Designing a minibinder against an EVE domain-containing protein

A tryptophan in a loop stands out at this site on an EVE domain-containing protein from Chloroflexota, with helices bearing lysines and arginines nearby. The binder is a 94-residue miniprotein, and each variant is compared with the incumbent, the best design up to that point. All structures and outcomes here come from computation, and none has been checked by experiment.

Target sequence: MFATTEENFLISSKSGLKLHGFGKKYRKRTDRMNTGDEVIYYLRDKKRWCAVSEIETAAFEDSSPIWLSSPRGEDFRYRVRMNPKVILDEEQYVDASLVAPTLDYLKRWPLELWNLAFIEDLHLLPQKDFRFIEGEINRAKNA

Starting binder: MSKRFVREANGKKVEVEVIYHEEENTFTVRVYIDGEKVFEGEPPYGDLSIDEYKGVKVIMEPSDEPDEHIVYVLVEGDIVVIMYDKEDVEEYEQ

Computed backbone of the complex, before any changes:
Amino acid sequence: MFATTEENFLISSKSGLKLHGFGKKYRKRTDRMNTGDEVIYYLRDKKRWCAVSEIETAAFEDSSPIWLSSPRGEDFRYRVRMNPKVILDEEQYVDASLVAPTLDYLKRWPLELWNLAFIEDLHLLPQKDFRFIEGEINRAKNA
Amino acid sequence: MSKRFVREANGKKVEVEVIYHEEENTFTVRVYIDGEKVFEGEPPYGDLSIDEYKGVKVIMEPSDEPDEHIVYVLVEGDIVVIMYDKEDVEEYEQ
Repeated sequence: MFATTEENFLISSKSGLKLHGFGKKYRKRTDRMNTGDEVIYYLRDKKRWCAVSEIETAAFEDSSPIWLSSPRGEDFRYRVRMNPKVILDEEQYVDASLVAPTLDYLKRWPLELWNLAFIEDLHLLPQKDFRFIEGEINRAKNA
Repeated sequence: MSKRFVREANGKKVEVEVIYHEEENTFTVRVYIDGEKVFEGEPPYGDLSIDEYKGVKVIMEPSDEPDEHIVYVLVEGDIVVIMYDKEDVEEYEQ
């Protein structure tokens, strides 16, 4: 799962959702990404899921601008190209607050802290959780 | 062999000290708020650890990878997240 902001998601979505970037602290994790790895997108500022894609390329470095602002000089230089499957419009976004407490990923988190477990930019979800959220996204797209 | 991460949360200075124990291949984590030590412990096995002292929460994920660890420090609704490994400590000591 890629967790991001609505602002950054909308910028990437306008360019076809073909690129995603990670900061220095995710270098090792981005090096473990493989072509065909499946991804859901989470908007942490909205607490909503908004897209499904898959990784198209191995991670590469690119320090060119990707988003409008880079707090603390972060350029998100660890990049992967993406092959989007489903992109939701804002009115279709899936509200994670209704479902998140039931996810296996969150079973060890206190219920009142569930949103904290998604605060990082990158999360490896159990396959059961991924398929459930993907199903909700697909249902929202076809509604 | 140690590294100190300096951050700010809710107007307070947050210091996270990571100490690497080479013989045991383990870490000790210390957390200070405005110079006061509020936490000392090791990354957990199996389950997430949560400790609270004087309104500060320290949360650590279990180590699924030998060298990759995460500590969360919550200070009155604001958060500091530190990812650390053996390389961070070795780099700092040079």

1. What does E65T do in a binder loop? Prediction: binding stays about the same. Glu65 only grazes the target's Arg32, and threonine keeps no lasting contact, so little seems to be at stake. The binder's Met83 picks up the target's Tyr26 without evident benefit.

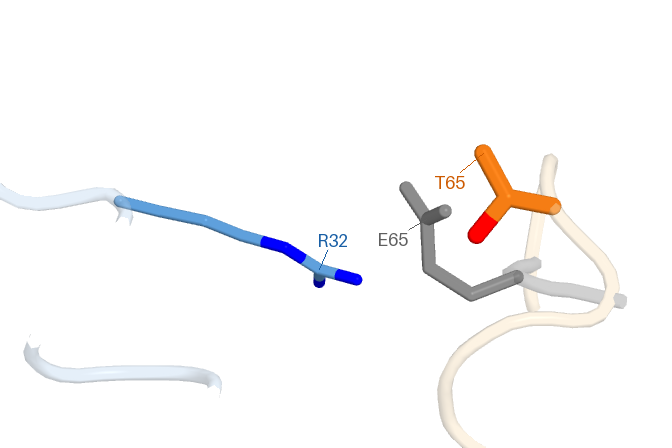
E65T beside target Arg32, with the old side chain gray, the new one orange and the target's residues blue. Each close-up shows one of several predicted models, with close polar atoms joined by dashes; the text counts only contacts that most of the models share.

2. How does the charge reversal E68K fare? Prediction: it is expected to hurt. Glu68, in a binder loop, forms salt bridges with the target's Arg29 and Arg32. With lysine, the binder cannot be placed reliably, probably because a positive charge now faces the arginines that held the acid.

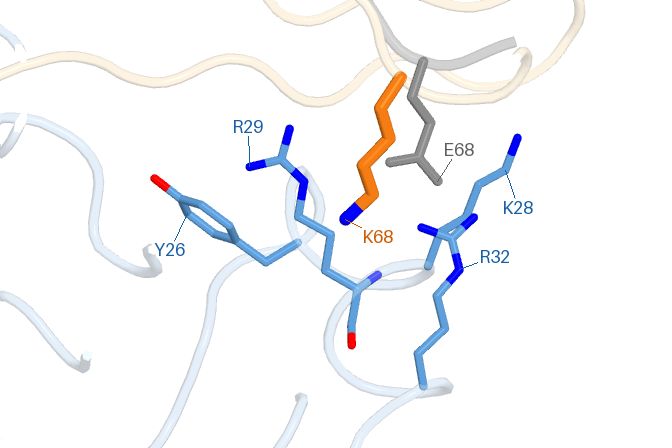
E68K laid onto the earlier design's pose, with target Tyr26, Lys28, Arg29 and Arg32.

3. What follows from I50Y, on the binder's fifth strand? Prediction: no appreciable change. Tyrosine rests against the target's Pro110 as isoleucine does. The pose shifts, and new contacts include a salt bridge from binder Asp47 to target Lys107 and a hydrogen bond from binder Glu61 to target Tyr105, yet they bring no net advantage.

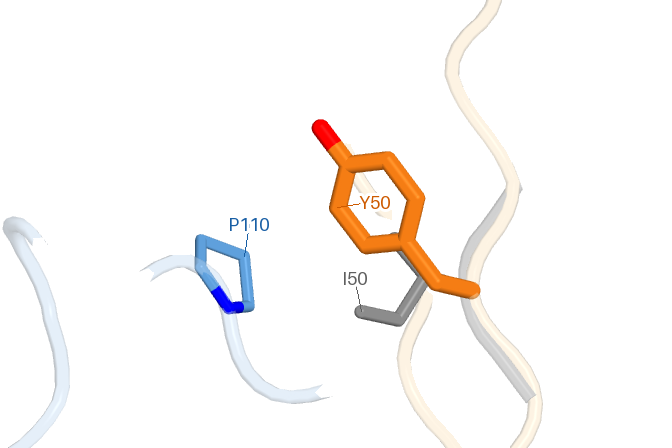
I50Y and target Pro110, with the old binder laid onto the new pose.

4. Does lengthening a loop acid with D85E matter? Prediction: the variant is level with the incumbent. Aspartate and glutamate both form a salt bridge with the target's Lys28, whose flexible side chain can presumably meet either length.

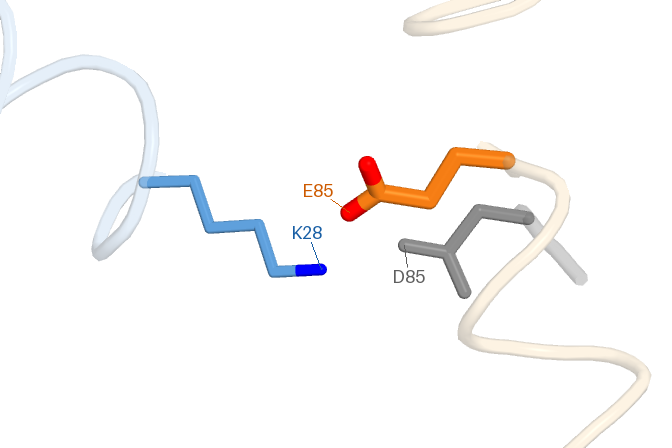
D85E with target Lys28.

5. What about D51H, on the fifth strand? Prediction: the edit is essentially neutral. Neither aspartate nor histidine holds a contact with the target, which likely explains why removing the charge matters so little.

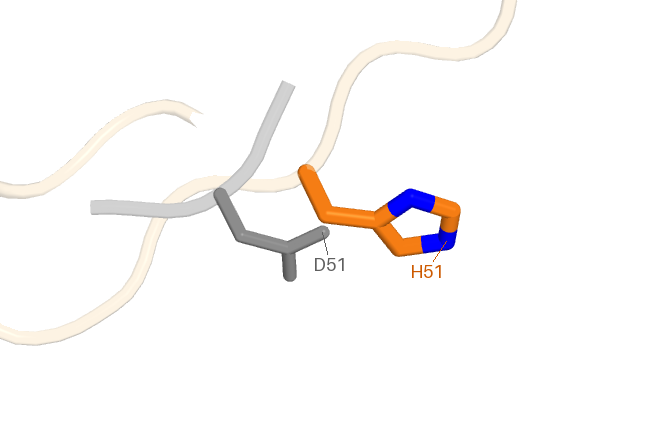
D51H, with no target residue close enough to be drawn.

6. How do L48K, E68R and L74N work together? Prediction: this variant is a poorer predicted binder, and its placement is uncertain. In the incumbent, Leu48 lies against the target's Arg108 and Trp109, Glu68 pairs with Arg29 and Arg32, and Leu74 meets Leu116. Two hydrophobic side chains turn polar and an acid turns basic. Reversing position 68 could suffice, given variant 2, but the effects cannot be separated.

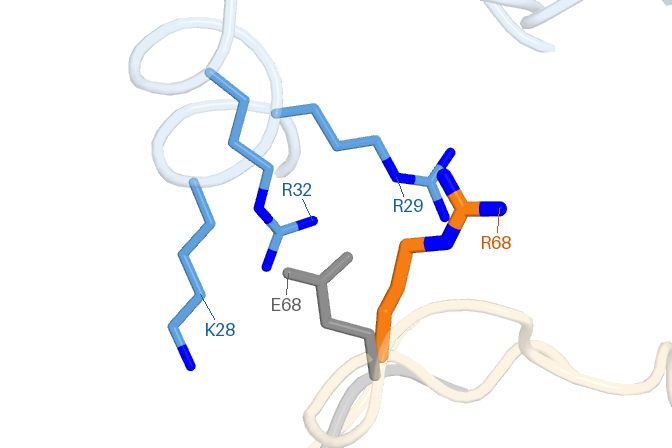
E68R laid onto the earlier design's pose, with target Lys28, Arg29 and Arg32.

7. What comes of combining L48Y, I70L and Y72D? Prediction: the set is predicted to weaken binding, and no dependable pose emerges. The incumbent's Leu48 and Tyr72 both touch the target's Trp109, while Ile70 has no regular partner. Enlarging one neighbor of the tryptophan and replacing another with a short acid may spoil the fit, though no single edit can be blamed.

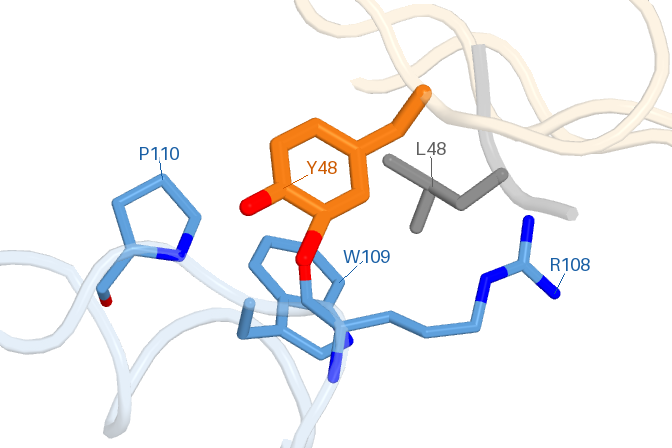
L48Y with target Arg108, Trp109 and Pro110.

8. What is the effect of L74M, on the seventh strand? Prediction: binding is much as before. Leucine touches the target's Leu116, whereas methionine touches Leu113. One hydrophobic contact replaces another, apparently an even trade.

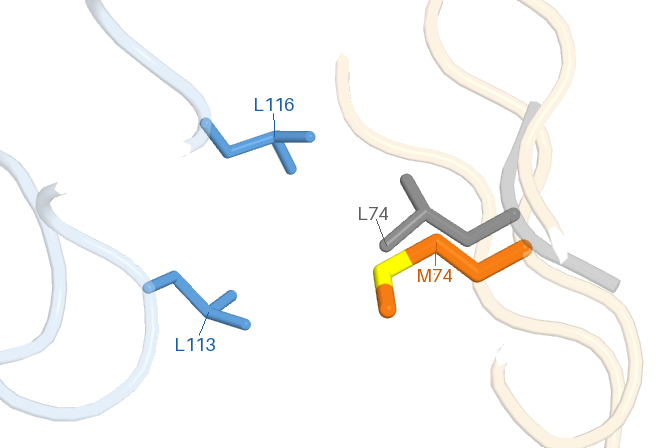
L74M with target Leu113 and Leu116.

9. Where do I50R, E68A and I79A leave the design? Prediction: it is inferior by the score, with no trustworthy pose. The edits put a charge where Ile50 meets the target's Pro110, remove the acid facing Arg29 and Arg32, and cut back Ile79, which lies against the target's Leu116 and Ile119. Any of these might contribute.

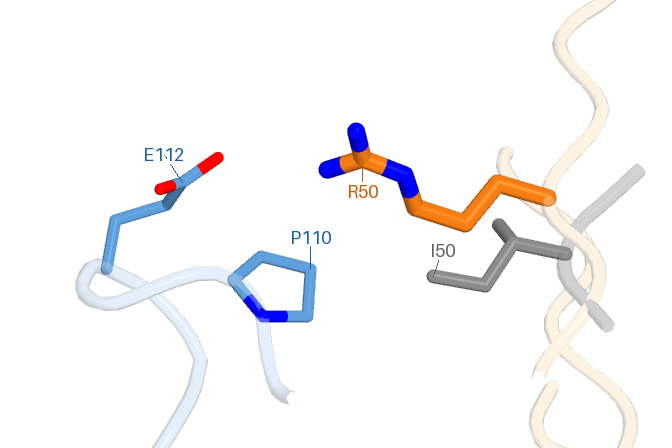
I50R with target Pro110 and Glu112.

10. What happens with the loop edit D85R? Prediction: it makes little difference. The salt bridge to the target's Lys28 gives way to like charges side by side. However, arginine also lies along that lysine and hydrogen-bonds to the backbone of the target's Lys25, which may compensate.

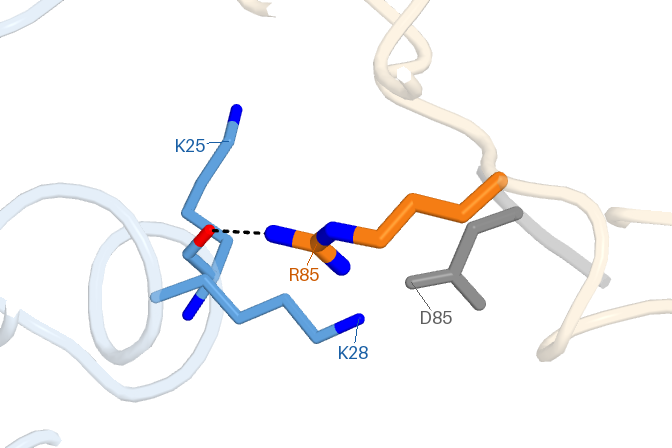
D85R with target Lys25 and Lys28.

11. How does E61M, on the sixth strand, compare? Prediction: it is predicted to strengthen binding. Glutamate merely brushes the target's Trp109, while methionine settles against it, and the binder's Tyr72 gains contact with the target's Ile119. A flexible, nonpolar side chain plausibly suits the broad indole ring better than a carboxylate that prefers water. E61M joins the incumbent.

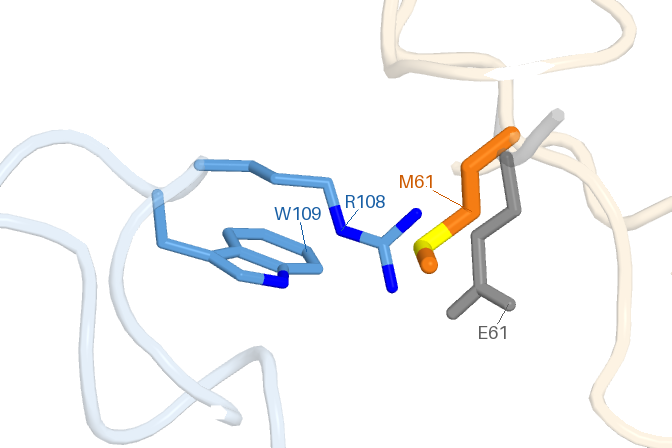
E61M with target Arg108 and Trp109.

12. What does the loop edit D64Q bring? Prediction: the variant is predicted to bind better. Aspartate and glutamine both touch the target's Leu124 and hydrogen-bond to its backbone, so the contacts alone do not explain the gain. A neutral amide may be easier to bury beside a leucine. D64Q is carried forward.

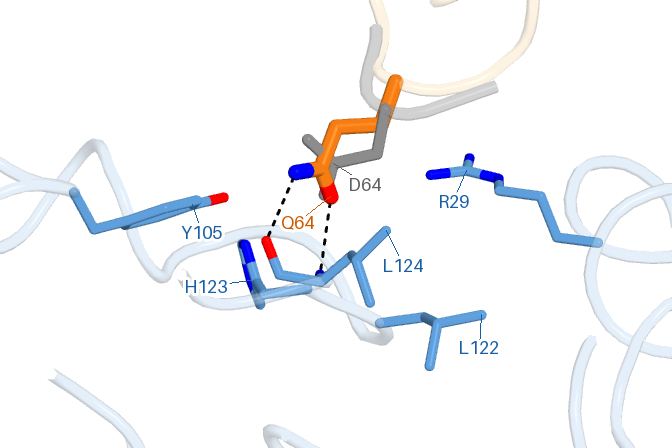
D64Q with target Arg29, Tyr105, Leu122, His123 and Leu124.

13. How does D85R behave now that Met61 and Gln64 are present? Prediction: it is expected to hurt greatly. Both aspartate and arginine now only skim the target's Lys28, and the compensating contacts of variant 10 are absent. The binder's Glu65 loses Lys28, while Gln64 gains the target's Tyr105. These small changes hardly account for so large a drop, but an edit's effect evidently can depend on the surrounding design.

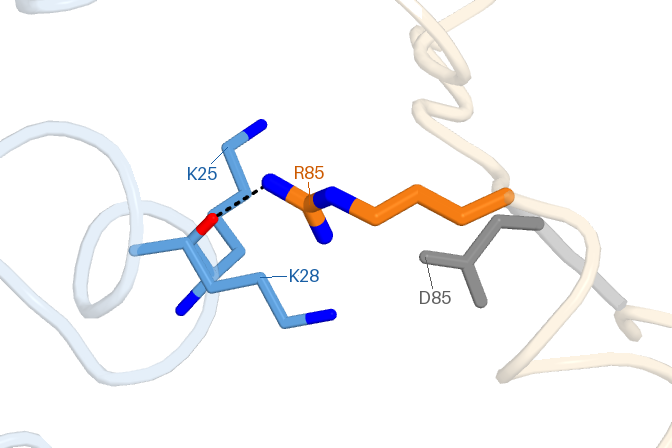
D85R with target Lys25 and Lys28.

14. What results from I79V, on the eighth strand? Prediction: this is a better predicted binder. Isoleucine touches the target's Leu116 and Ile119, while valine keeps only Leu116. The lost contact does not explain an improvement, although a smaller hydrophobic side chain might let the surfaces settle together more comfortably. The incumbent takes on I79V.

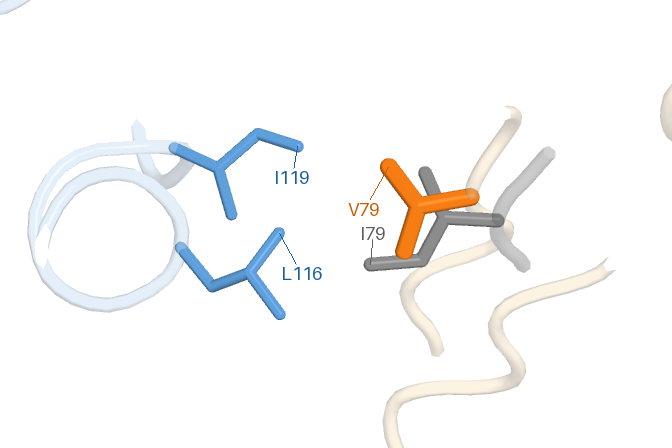
I79V with target Leu116 and Ile119.

15. Does D88T, in the binder's helix, make a difference? Prediction: the variant is predicted to bind worse. Neither side chain has a persistent target contact, so the cause may be indirect. The binder's Val79 loses the target's Leu116, and a restored salt bridge from binder Asp85 to target Lys28 apparently fails to offset that.

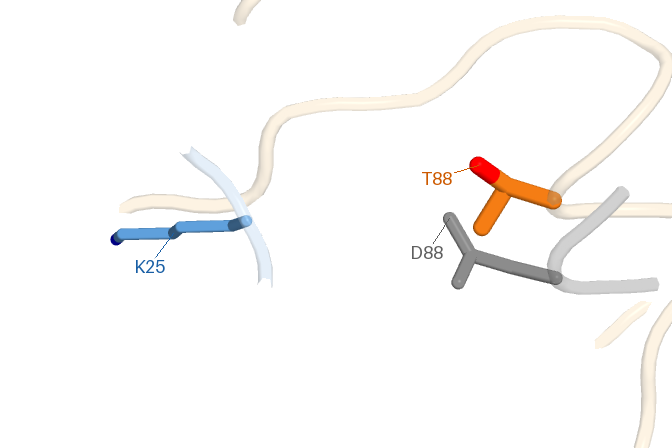
D88T with target Lys25.

16. What does an aromatic ring do in the loop edit Q64Y? Prediction: it is predicted to weaken binding sharply. Glutamine's hydrogen bond to the backbone of the target's Leu124 disappears, and tyrosine only grazes Tyr105 and Leu124. The binder's Ser63 and Met83 gain contacts with the target's Arg29, but these seem a poor substitute for the hold on Leu124.

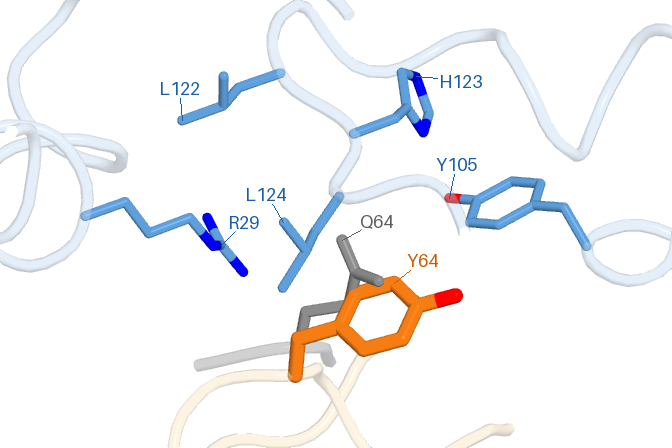
Q64Y with target Arg29, Tyr105, Leu122, His123 and Leu124.

17. How do E42R, P43A and Y72K fare as a group? Prediction: together they are expected to help. Binder positions 42 and 43 stay clear of the target. On the seventh strand, Tyr72 touches the target's Trp109 and Ile119 and hydrogen-bonds to Glu120, whereas lysine forms a salt bridge with Glu120 and a hydrogen bond to the backbone of Leu116. The binder's Lys57 and Ile70 also gain contacts with the target's Leu113 and Glu120, respectively. This variant alone cannot apportion credit, and all three edits are kept.

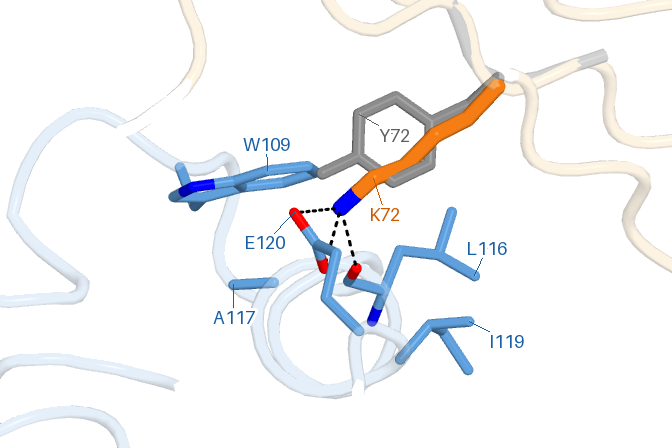
Y72K with target Trp109, Leu116, Ala117, Ile119 and Glu120.

18. What does K72Y do, with Arg42 and Ala43 left in place? Prediction: the variant is inferior by the score. Tyrosine returns to the target's Trp109 and hydrogen-bonds to Glu120, but the salt bridge and the bond to Leu116's backbone are gone. The binder also loses Lys57's contact with the target's Leu113, along with the Met83 hydrogen bond and Asp88 salt bridge to the target's Lys25. This reversal isolates position 72 and supports a role for lysine, probably because its amine satisfies both an acid and a backbone carbonyl.

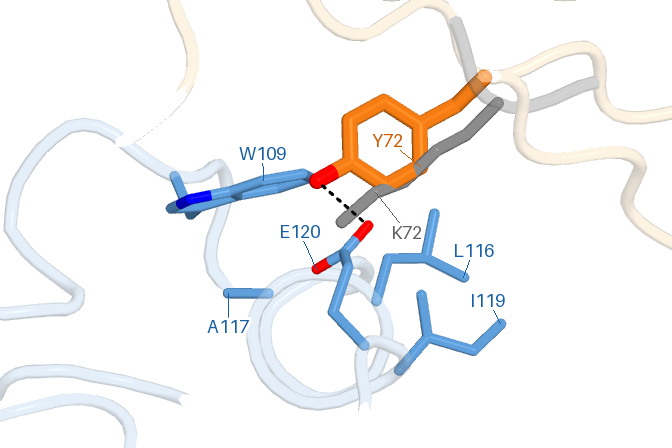
K72Y with target Trp109, Leu116, Ala117, Ile119 and Glu120.

19. What comes of Q64N, a shorter amide in the same loop? Prediction: it is a far poorer predicted binder. Asparagine loses the hydrogen bond to the target's Leu124 backbone and retains only a glancing contact. Length alone cannot be the reason, since the similarly short aspartate makes that bond. The loss more likely reflects how each polar group can orient itself.

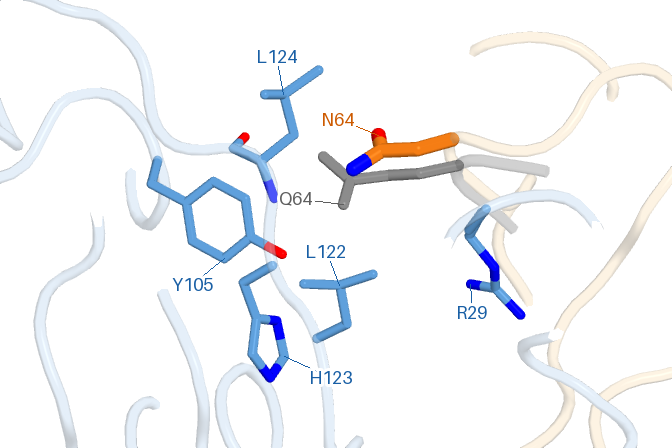
Q64N with target Arg29, Tyr105, Leu122, His123 and Leu124.

The best design overall is variant 17, which carries E42R, P43A, E61M, D64Q, Y72K and I79V. It is predicted to bind far better than the starting design, and its interface is modelled with confidence.

Final binder: MSKRFVREANGKKVEVEVIYHEEENTFTVRVYIDGEKVFEGRAPYGDLSIDEYKGVKVIMMPSQEPDEHIVKVLVEGDVVVIMYDKEDVEEYEQ

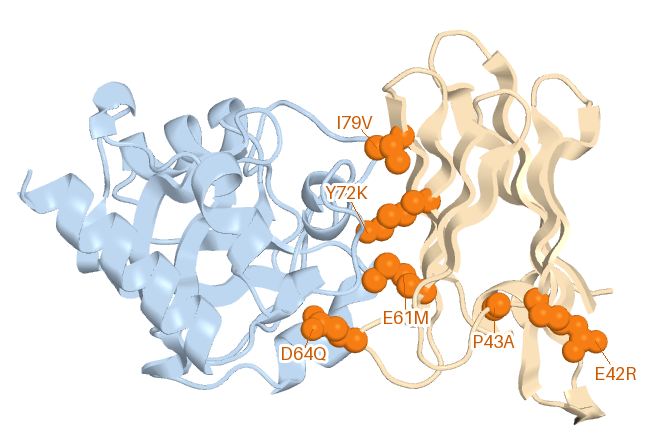
The whole final complex, with the target pale blue, the binder pale orange and the side chains that differ from the start as orange spheres.

What does this target want from a binder? The predictions favor nonpolar side chains around its Trp109, supplied by the binder's Leu48, Ile59 and Met61. Beside them, binder Ile50 covers the target's Pro110, and Val79 and Val81 meet the target's Leu116 and Ile119. More bulk is not automatically useful: valine is preferred to isoleucine at 79, and tyrosine adds nothing at 50.

The predictions also favor precisely placed polar groups: glutamine at binder position 64 for the target's Leu124 backbone, and lysine at 72 for its Glu120 and Leu116 backbone. Acids suit the target's basic residues, with binder Glu68 pairing with Arg29, Glu65 with Arg32, Asp88 with Lys25 and Asp47 with Arg108, although Glu65 is replaceable in the starting design.

The changes the predictions argue against are a positive charge at binder position 68, tyrosine or asparagine at 64, a return to tyrosine at 72, threonine at 88, and arginine at 85 once Met61 and Gln64 are in place.